# Substitutions in an antibody Fv against a glyoxalase family protein

The target is a bacterial protein of the glyoxalase/bleomycin resistance/extradiol dioxygenase family.

Target sequence: MLHHVSFGVADIERSAAFYDAVLGALGYVRVWEDLRPNEPDQAVGYGLPGGGDKFTLKLRDERARSPGAGFHLAFAAPSRQAVSQFHQAALAHGGVDNGGPGLRAHYGPTYFAAFVIDPDGHHIEAVCKSER

Starting heavy and light chains, each numbered sequentially: VH: EVQLVQSGAEVKKPGESLKISCKGSGYTFTIFKIGWVRQMPGKGLEWMGIILPNSGFTRYSPSFQGQVTISADKSISTAYLQWSSLKASDTAMYYCARGGPGLRGFDFWGQGTLVTVSS VL: DIVMTQSPDSLAVSLGERATINCKSSQSLGPGVNGIYRLAWYQQKPGQPPKLLIYWASTRASGVPDRFSGSGSGTDFTLTISSLQAEDVAVYYCQQYRSGIYTFGQGTKVEIK

All structures and binding changes described here were predicted computationally, not measured in the lab.

## Heavy S55F/light R38N

Heavy Ser55 grazed target Gly24, Tyr28 and Val29, while light Arg38 formed salt bridges with target Asp11 and Glu13. Swapped into the starting sequence, S55F/R38N severely impaired predicted binding. The mutant could not be placed reliably on the target. Crowding by phenylalanine or the loss of arginine's charge could have been responsible.

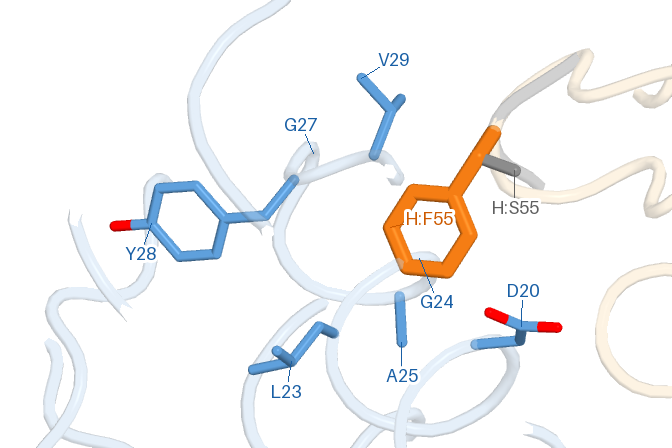
Heavy S55F overlaid on the parent's pose near target Gly24, Tyr28 and Val29, with the old side chain gray, the new one orange and target residues blue. Throughout, dashed lines are the polar contacts of just the one model drawn; some don't hold up in repeat predictions, and the text doesn't count them.

## Heavy L103A/light G32S

Heavy Leu103, in CDR-H3, rested against target Glu13 and Ala17, and light Gly32 brushed target Asp11. The mutant's predicted affinity came out behind that of the parent sequence. Ala103 only skimmed Ala17, Ser32 added no substantial contact, and light Ser99 lost a hydrogen bond to Glu13. Alanine was probably too short to cover this target helix.

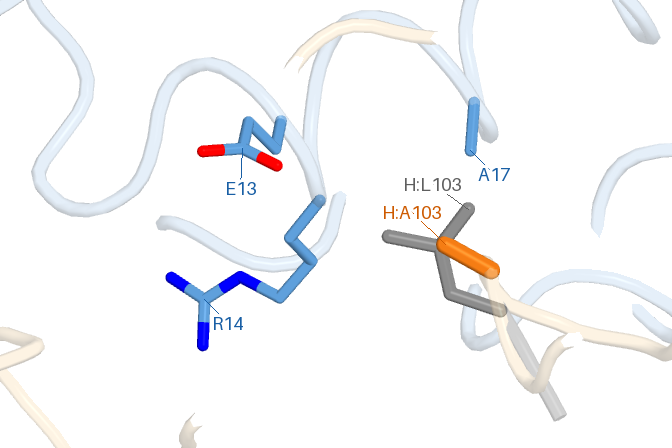
Heavy L103A beside target Glu13, Arg14 and Ala17.

## Light G32R/R38Y

Both positions lie in CDR-L1, where Gly32 scarcely reached target Asp11 and Arg38 paired with Asp11 and Glu13. In silico, affinity improved over the parent sequence, and both substitutions were kept.

Arg32 lay against both acidic residues and formed a salt bridge with Glu13. Tyr38 also contacted both and hydrogen-bonded to Asp11. Light Tyr97 gained contact with Glu13 as light Arg98 let go of it. The pair seemingly preserved a positive charge at this acidic patch while covering more of it.

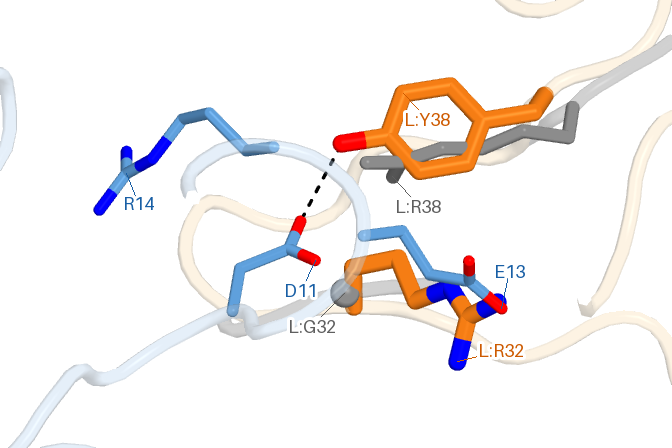
Light G32R/R38Y with target Asp11, Glu13 and Arg14.

## Heavy P101F/light R32H

Heavy Pro101 lightly touched target Ala92 and His93, and light Arg32 held its salt bridge to target Glu13. Carrying P101F/R32H, the modelled complex appeared far less stable than with the parent sequence. Phe101 met His93, and His32 hydrogen-bonded to target Asp11, but the Glu13 salt bridge passed to light Arg98. Histidine, shorter and mostly uncharged, may have replaced arginine poorly, or phenylalanine may have strained CDR-H3.

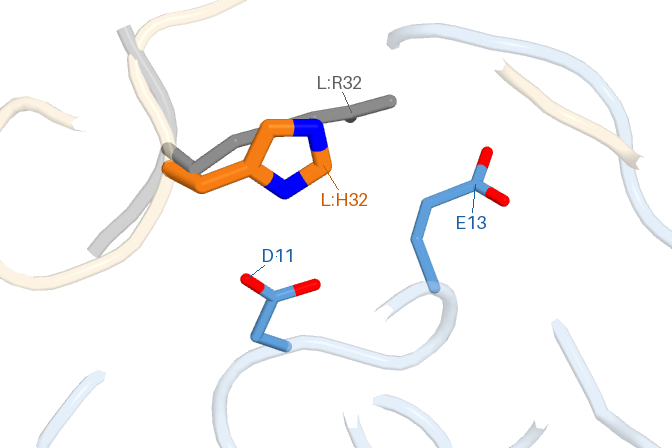
Light R32H facing target Asp11 and Glu13.

## Heavy F32S/light R98Y

Heavy Phe32 sat against target Ala92 and His93, and light Arg98 against target Pro37. The predicted effect on binding was strongly detrimental, and no dependable binding mode emerged. Serine could hardly have supplied the nonpolar surface of a phenyl ring, although Tyr98 may also have contributed.

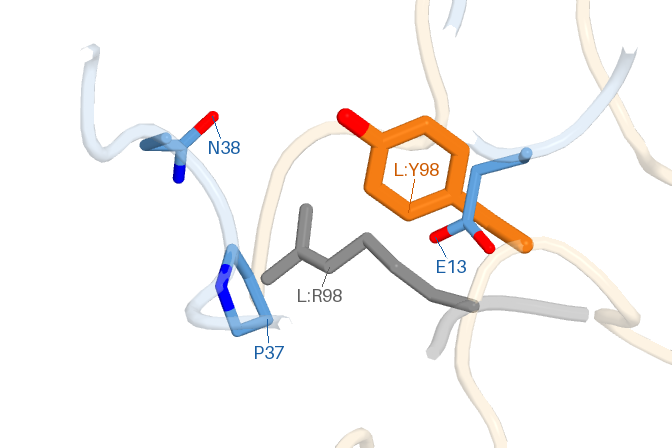
Light R98Y overlaid on the parent's pose near target Glu13, Pro37 and Asn38.

## Light Y38R/R98Q

Light Tyr38 hydrogen-bonded to target Asp11 and covered Asp11 and Glu13, while light Arg98 leaned on target Pro37. Introduced into the parent sequence, Y38R/R98Q weakened predicted binding. Gln98 kept the Pro37 contact and Arg38 formed a salt bridge with Asp11, but neither position 38 nor light Tyr97 still lay against Glu13. With light Arg32 already supplying charge, a ring may have been more useful here than another arginine.

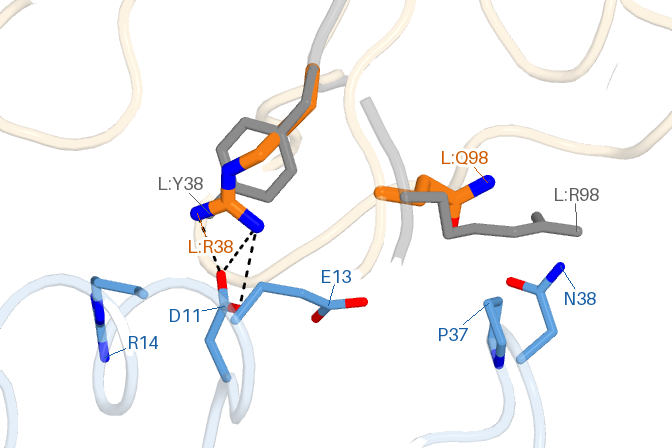
Light Y38R/R98Q with target Asp11, Glu13, Pro37 and Asn38.

## Heavy I31Y/R59Y

Heavy Ile31 nestled against target Gln88 and Ala89, its backbone hydrogen-bonded to target His93. Heavy Arg59 formed a salt bridge with target Glu33, close to the like-charged Arg30. The mutant's computed affinity fell far behind that of the parent sequence, and its placement was uncertain. Tyrosine may have been too large at position 31, and at 59 it could not retain the salt bridge.

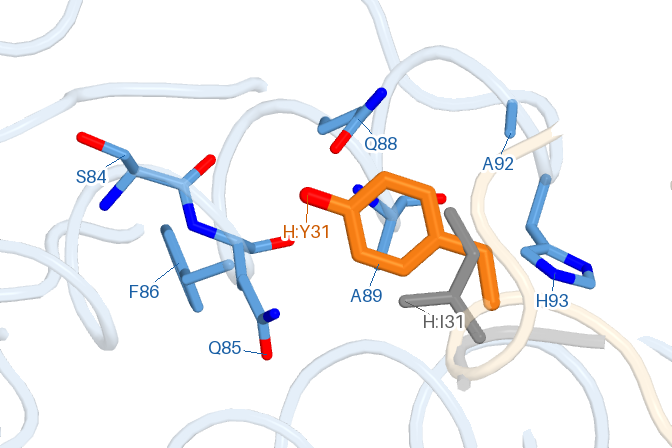
Heavy I31Y overlaid on the parent's pose near target Gln88, Ala89 and His93.

## Heavy F32N/light N34S

Heavy Phe32 contacted target Ala92 and His93, whereas light Asn34 had no consistent partner. In silico, affinity declined sharply relative to the parent sequence, with no credible arrangement of the complex. Losing the ring again seemed the likelier cause, though Asn34 might have helped shape CDR-L1.

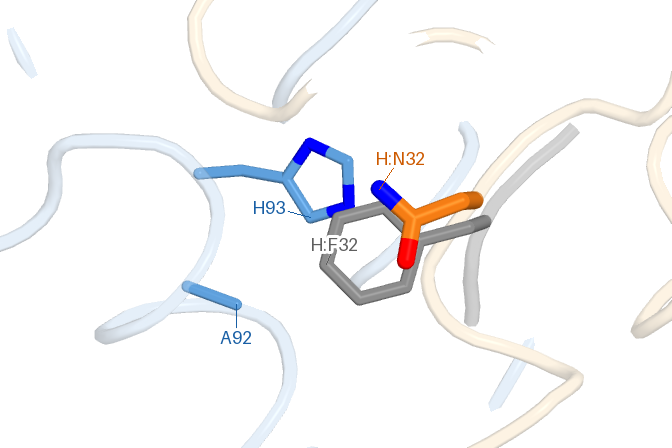
Heavy F32N overlaid on the parent's pose beside target Ala92 and His93.

## Heavy F32H/light Y38R

This mutant changed the heavy-chain ring against target Ala92 and His93 and the light-chain ring against target Asp11 and Glu13. The modelled complex appeared much less stable than with the parent sequence and had no well-defined geometry. Y38R had still allowed a defined complex alongside R98Q, so suspicion fell on His32, which was aromatic but perhaps too polar.

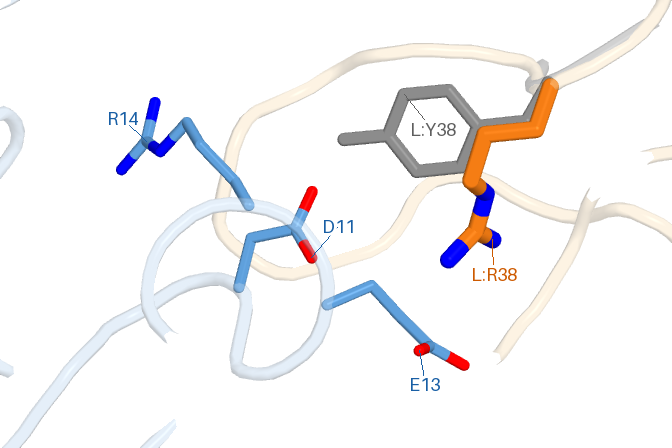
Light Y38R overlaid on the parent's pose near target Asp11, Glu13 and Arg14.

## Heavy G102M/light S99Y

Heavy Gly102 made no lasting target contact. Light Ser99, in CDR-L3, hydrogen-bonded to target Glu13 through both backbone and side chain, and touched target Pro37. The predicted effect on binding was favorable, and this mutant became the parent sequence.

Met102 reached target His93 and Gly94. Tyr99 kept the backbone bond to Glu13, spread along target Leu35, Arg36 and Pro37, and hydrogen-bonded to the backbone of Asn38, while light Arg98 left Pro37. Both larger side chains plausibly filled unused space, though their contributions could not be separated.

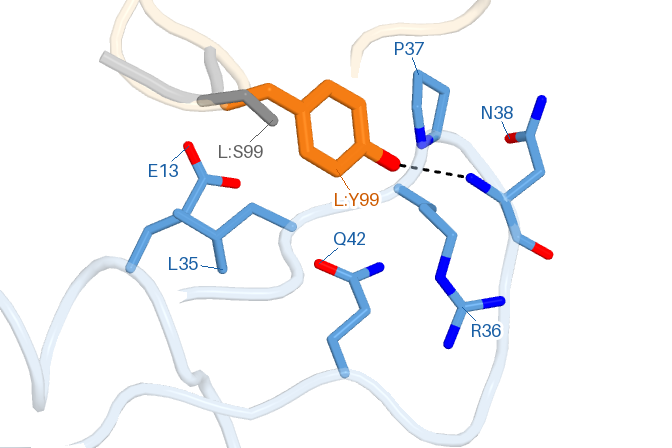
Light S99Y with target Glu13 and Leu35 through Asn38.

## Heavy N54S/light R32N

Heavy Asn54 hydrogen-bonded to the backbone of target Ala21 and rested on Gly24. Light Arg32 touched target Asp11 and paired with Glu13. Placed in the parent sequence, N54S/R32N greatly impaired predicted binding. The shorter residues still met Gly24 and Asp11, respectively, but the hydrogen bond and salt bridge were gone. Either loss could have explained the decline.

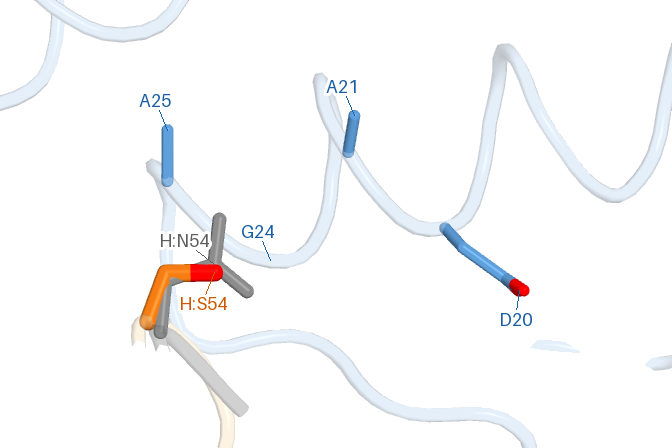
Heavy N54S beside target Asp20, Ala21 and Gly24.

## Heavy F57E/light G100Y

Heavy Phe57 lay against target Arg30, and light Gly100 just reached target Glu13. The mutant's predicted affinity came out far behind that of the parent sequence. Tyr100 contacted target Ala16, Ala17 and Arg30 and made new hydrogen bonds, but Glu57 gave up the Arg30 contact and sat near the like-charged target Asp20. Repulsion may have outweighed the gains, or replacing glycine may have distorted CDR-L3.

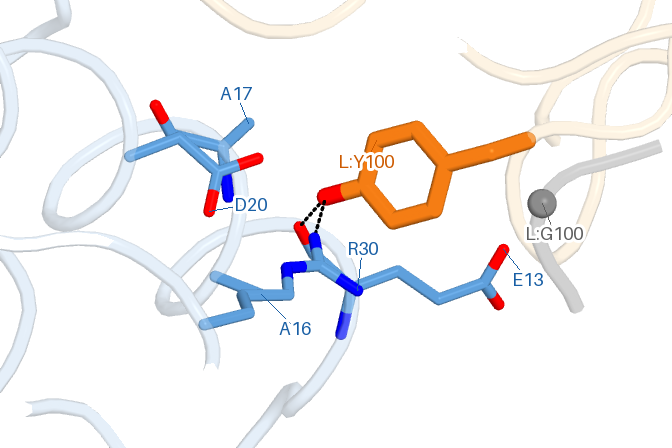
Light G100Y among target Glu13, Ala16, Ala17 and Arg30.

## Heavy I31Y/L103K

Heavy Ile31 fitted against target Gln88 and Ala89, and heavy Leu103 against target Glu13 and Ala17. In silico, affinity dropped steeply relative to the parent sequence, and no trustworthy pose was found. This second such result with Tyr31 suggested crowding, although lysine may also have been ill suited to the nonpolar Ala17.

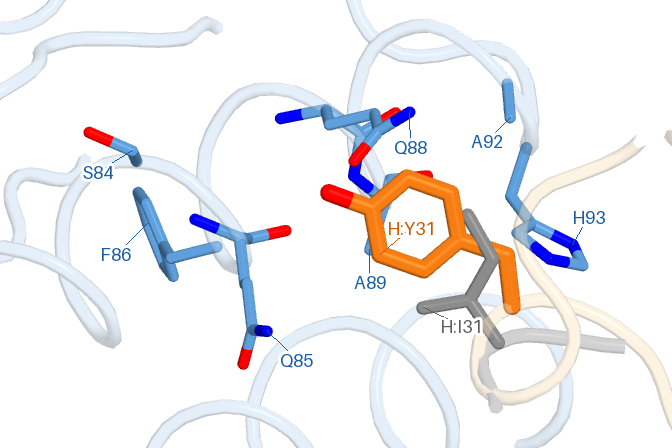
Heavy I31Y overlaid on the parent's pose near target Gln85, Gln88, Ala89 and His93.

## Heavy T30A/P101G

Heavy Thr30 had no persistent target contact, and heavy Pro101 brushed target Ala92 and His93. Carrying T30A/P101G, the modelled complex appeared more stable than with the parent sequence, so both were retained.

The contacts did not explain the gain. Ala30 merely grazed target Gln85, Gly101 remained as peripheral as proline, and heavy Thr28 and Lys33 lost some packing. Glycine may have let CDR-H3 settle more comfortably.

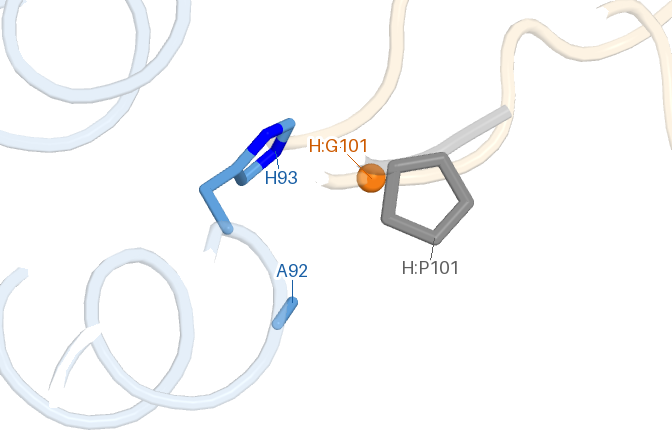
Heavy P101G beside target Ala92 and His93.

## Heavy N54H/L103G

Heavy Asn54 bonded to the backbone of target Ala21 and touched Gly24, while heavy Leu103 covered target Glu13 and Ala17. The predicted effect on binding was strongly detrimental. His54 kept asparagine's contacts and extended to target Ala25, but Gly103 lost steady contact with the target, and heavy Lys33 lost its salt bridge to target Asp20. As with L103A, removing leucine's bulk was a likely cause.

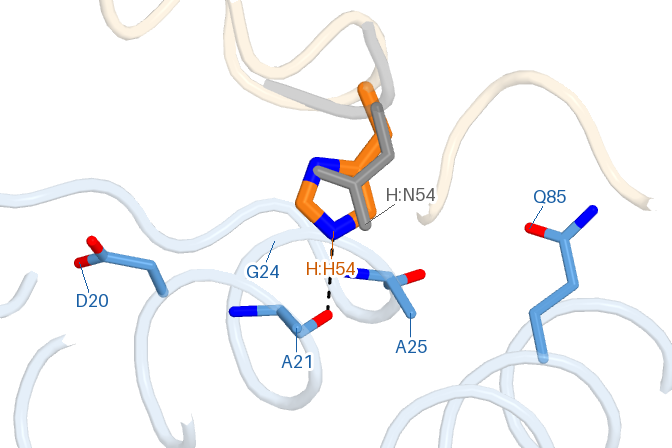
Heavy N54H with target Asp20, Ala21, Gly24 and Ala25.

## What this target wants from a binder

The best design carried heavy T30A/P101G/G102M and light G32R/R38Y/S99Y. It was predicted to bind far better than the starting Fv, through a confidently modelled interface.

Final sequences: VH: EVQLVQSGAEVKKPGESLKISCKGSGYTFAIFKIGWVRQMPGKGLEWMGIILPNSGFTRYSPSFQGQVTISADKSISTAYLQWSSLKASDTAMYYCARGGGMLRGFDFWGQGTLVTVSS VL: DIVMTQSPDSLAVSLGERATINCKSSQSLGPRVNGIYYLAWYQQKPGQPPKLLIYWASTRASGVPDRFSGSGSGTDFTLTISSLQAEDVAVYYCQQYRYGIYTFGQGTKVEIK

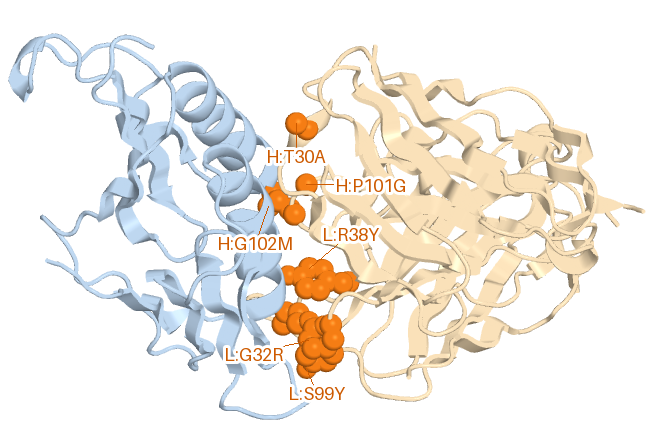
The final complex, with the target pale blue, the binder pale orange and side chains that differ from the start as orange spheres.

Because substitutions came in pairs, preferences at single positions remained inferences. At target Asp11 and Glu13, the predictions favored a long, positive side chain at light 32 with a hydrogen-bonding ring at light 38. Tyrosine at light 99 suited the neighboring target loop around Leu35 and Pro37.

On the heavy chain, the predictions favored nonpolar side chains against the target helices: Leu103 at Glu13 and Ala17, Ile31 at Gln88 and Ala89, Phe32 at Ala92, and Met102 at His93 and Gly94. Small residues were accommodated at heavy 30 and 101. The best design also retained heavy Asn54 bonded to the target Ala21 backbone, heavy Phe57 against target Arg30, and salt bridges from heavy Lys33 and Arg59 to target Asp20 and Glu33.

The predictions argued against shrinking heavy Leu103 or making it charged, putting polar residues at heavy 32 or tyrosine at heavy 31, removing the charge at light 32, and placing an acid near target Asp20. New contacts did not ensure better predicted binding when established ones were lost with them.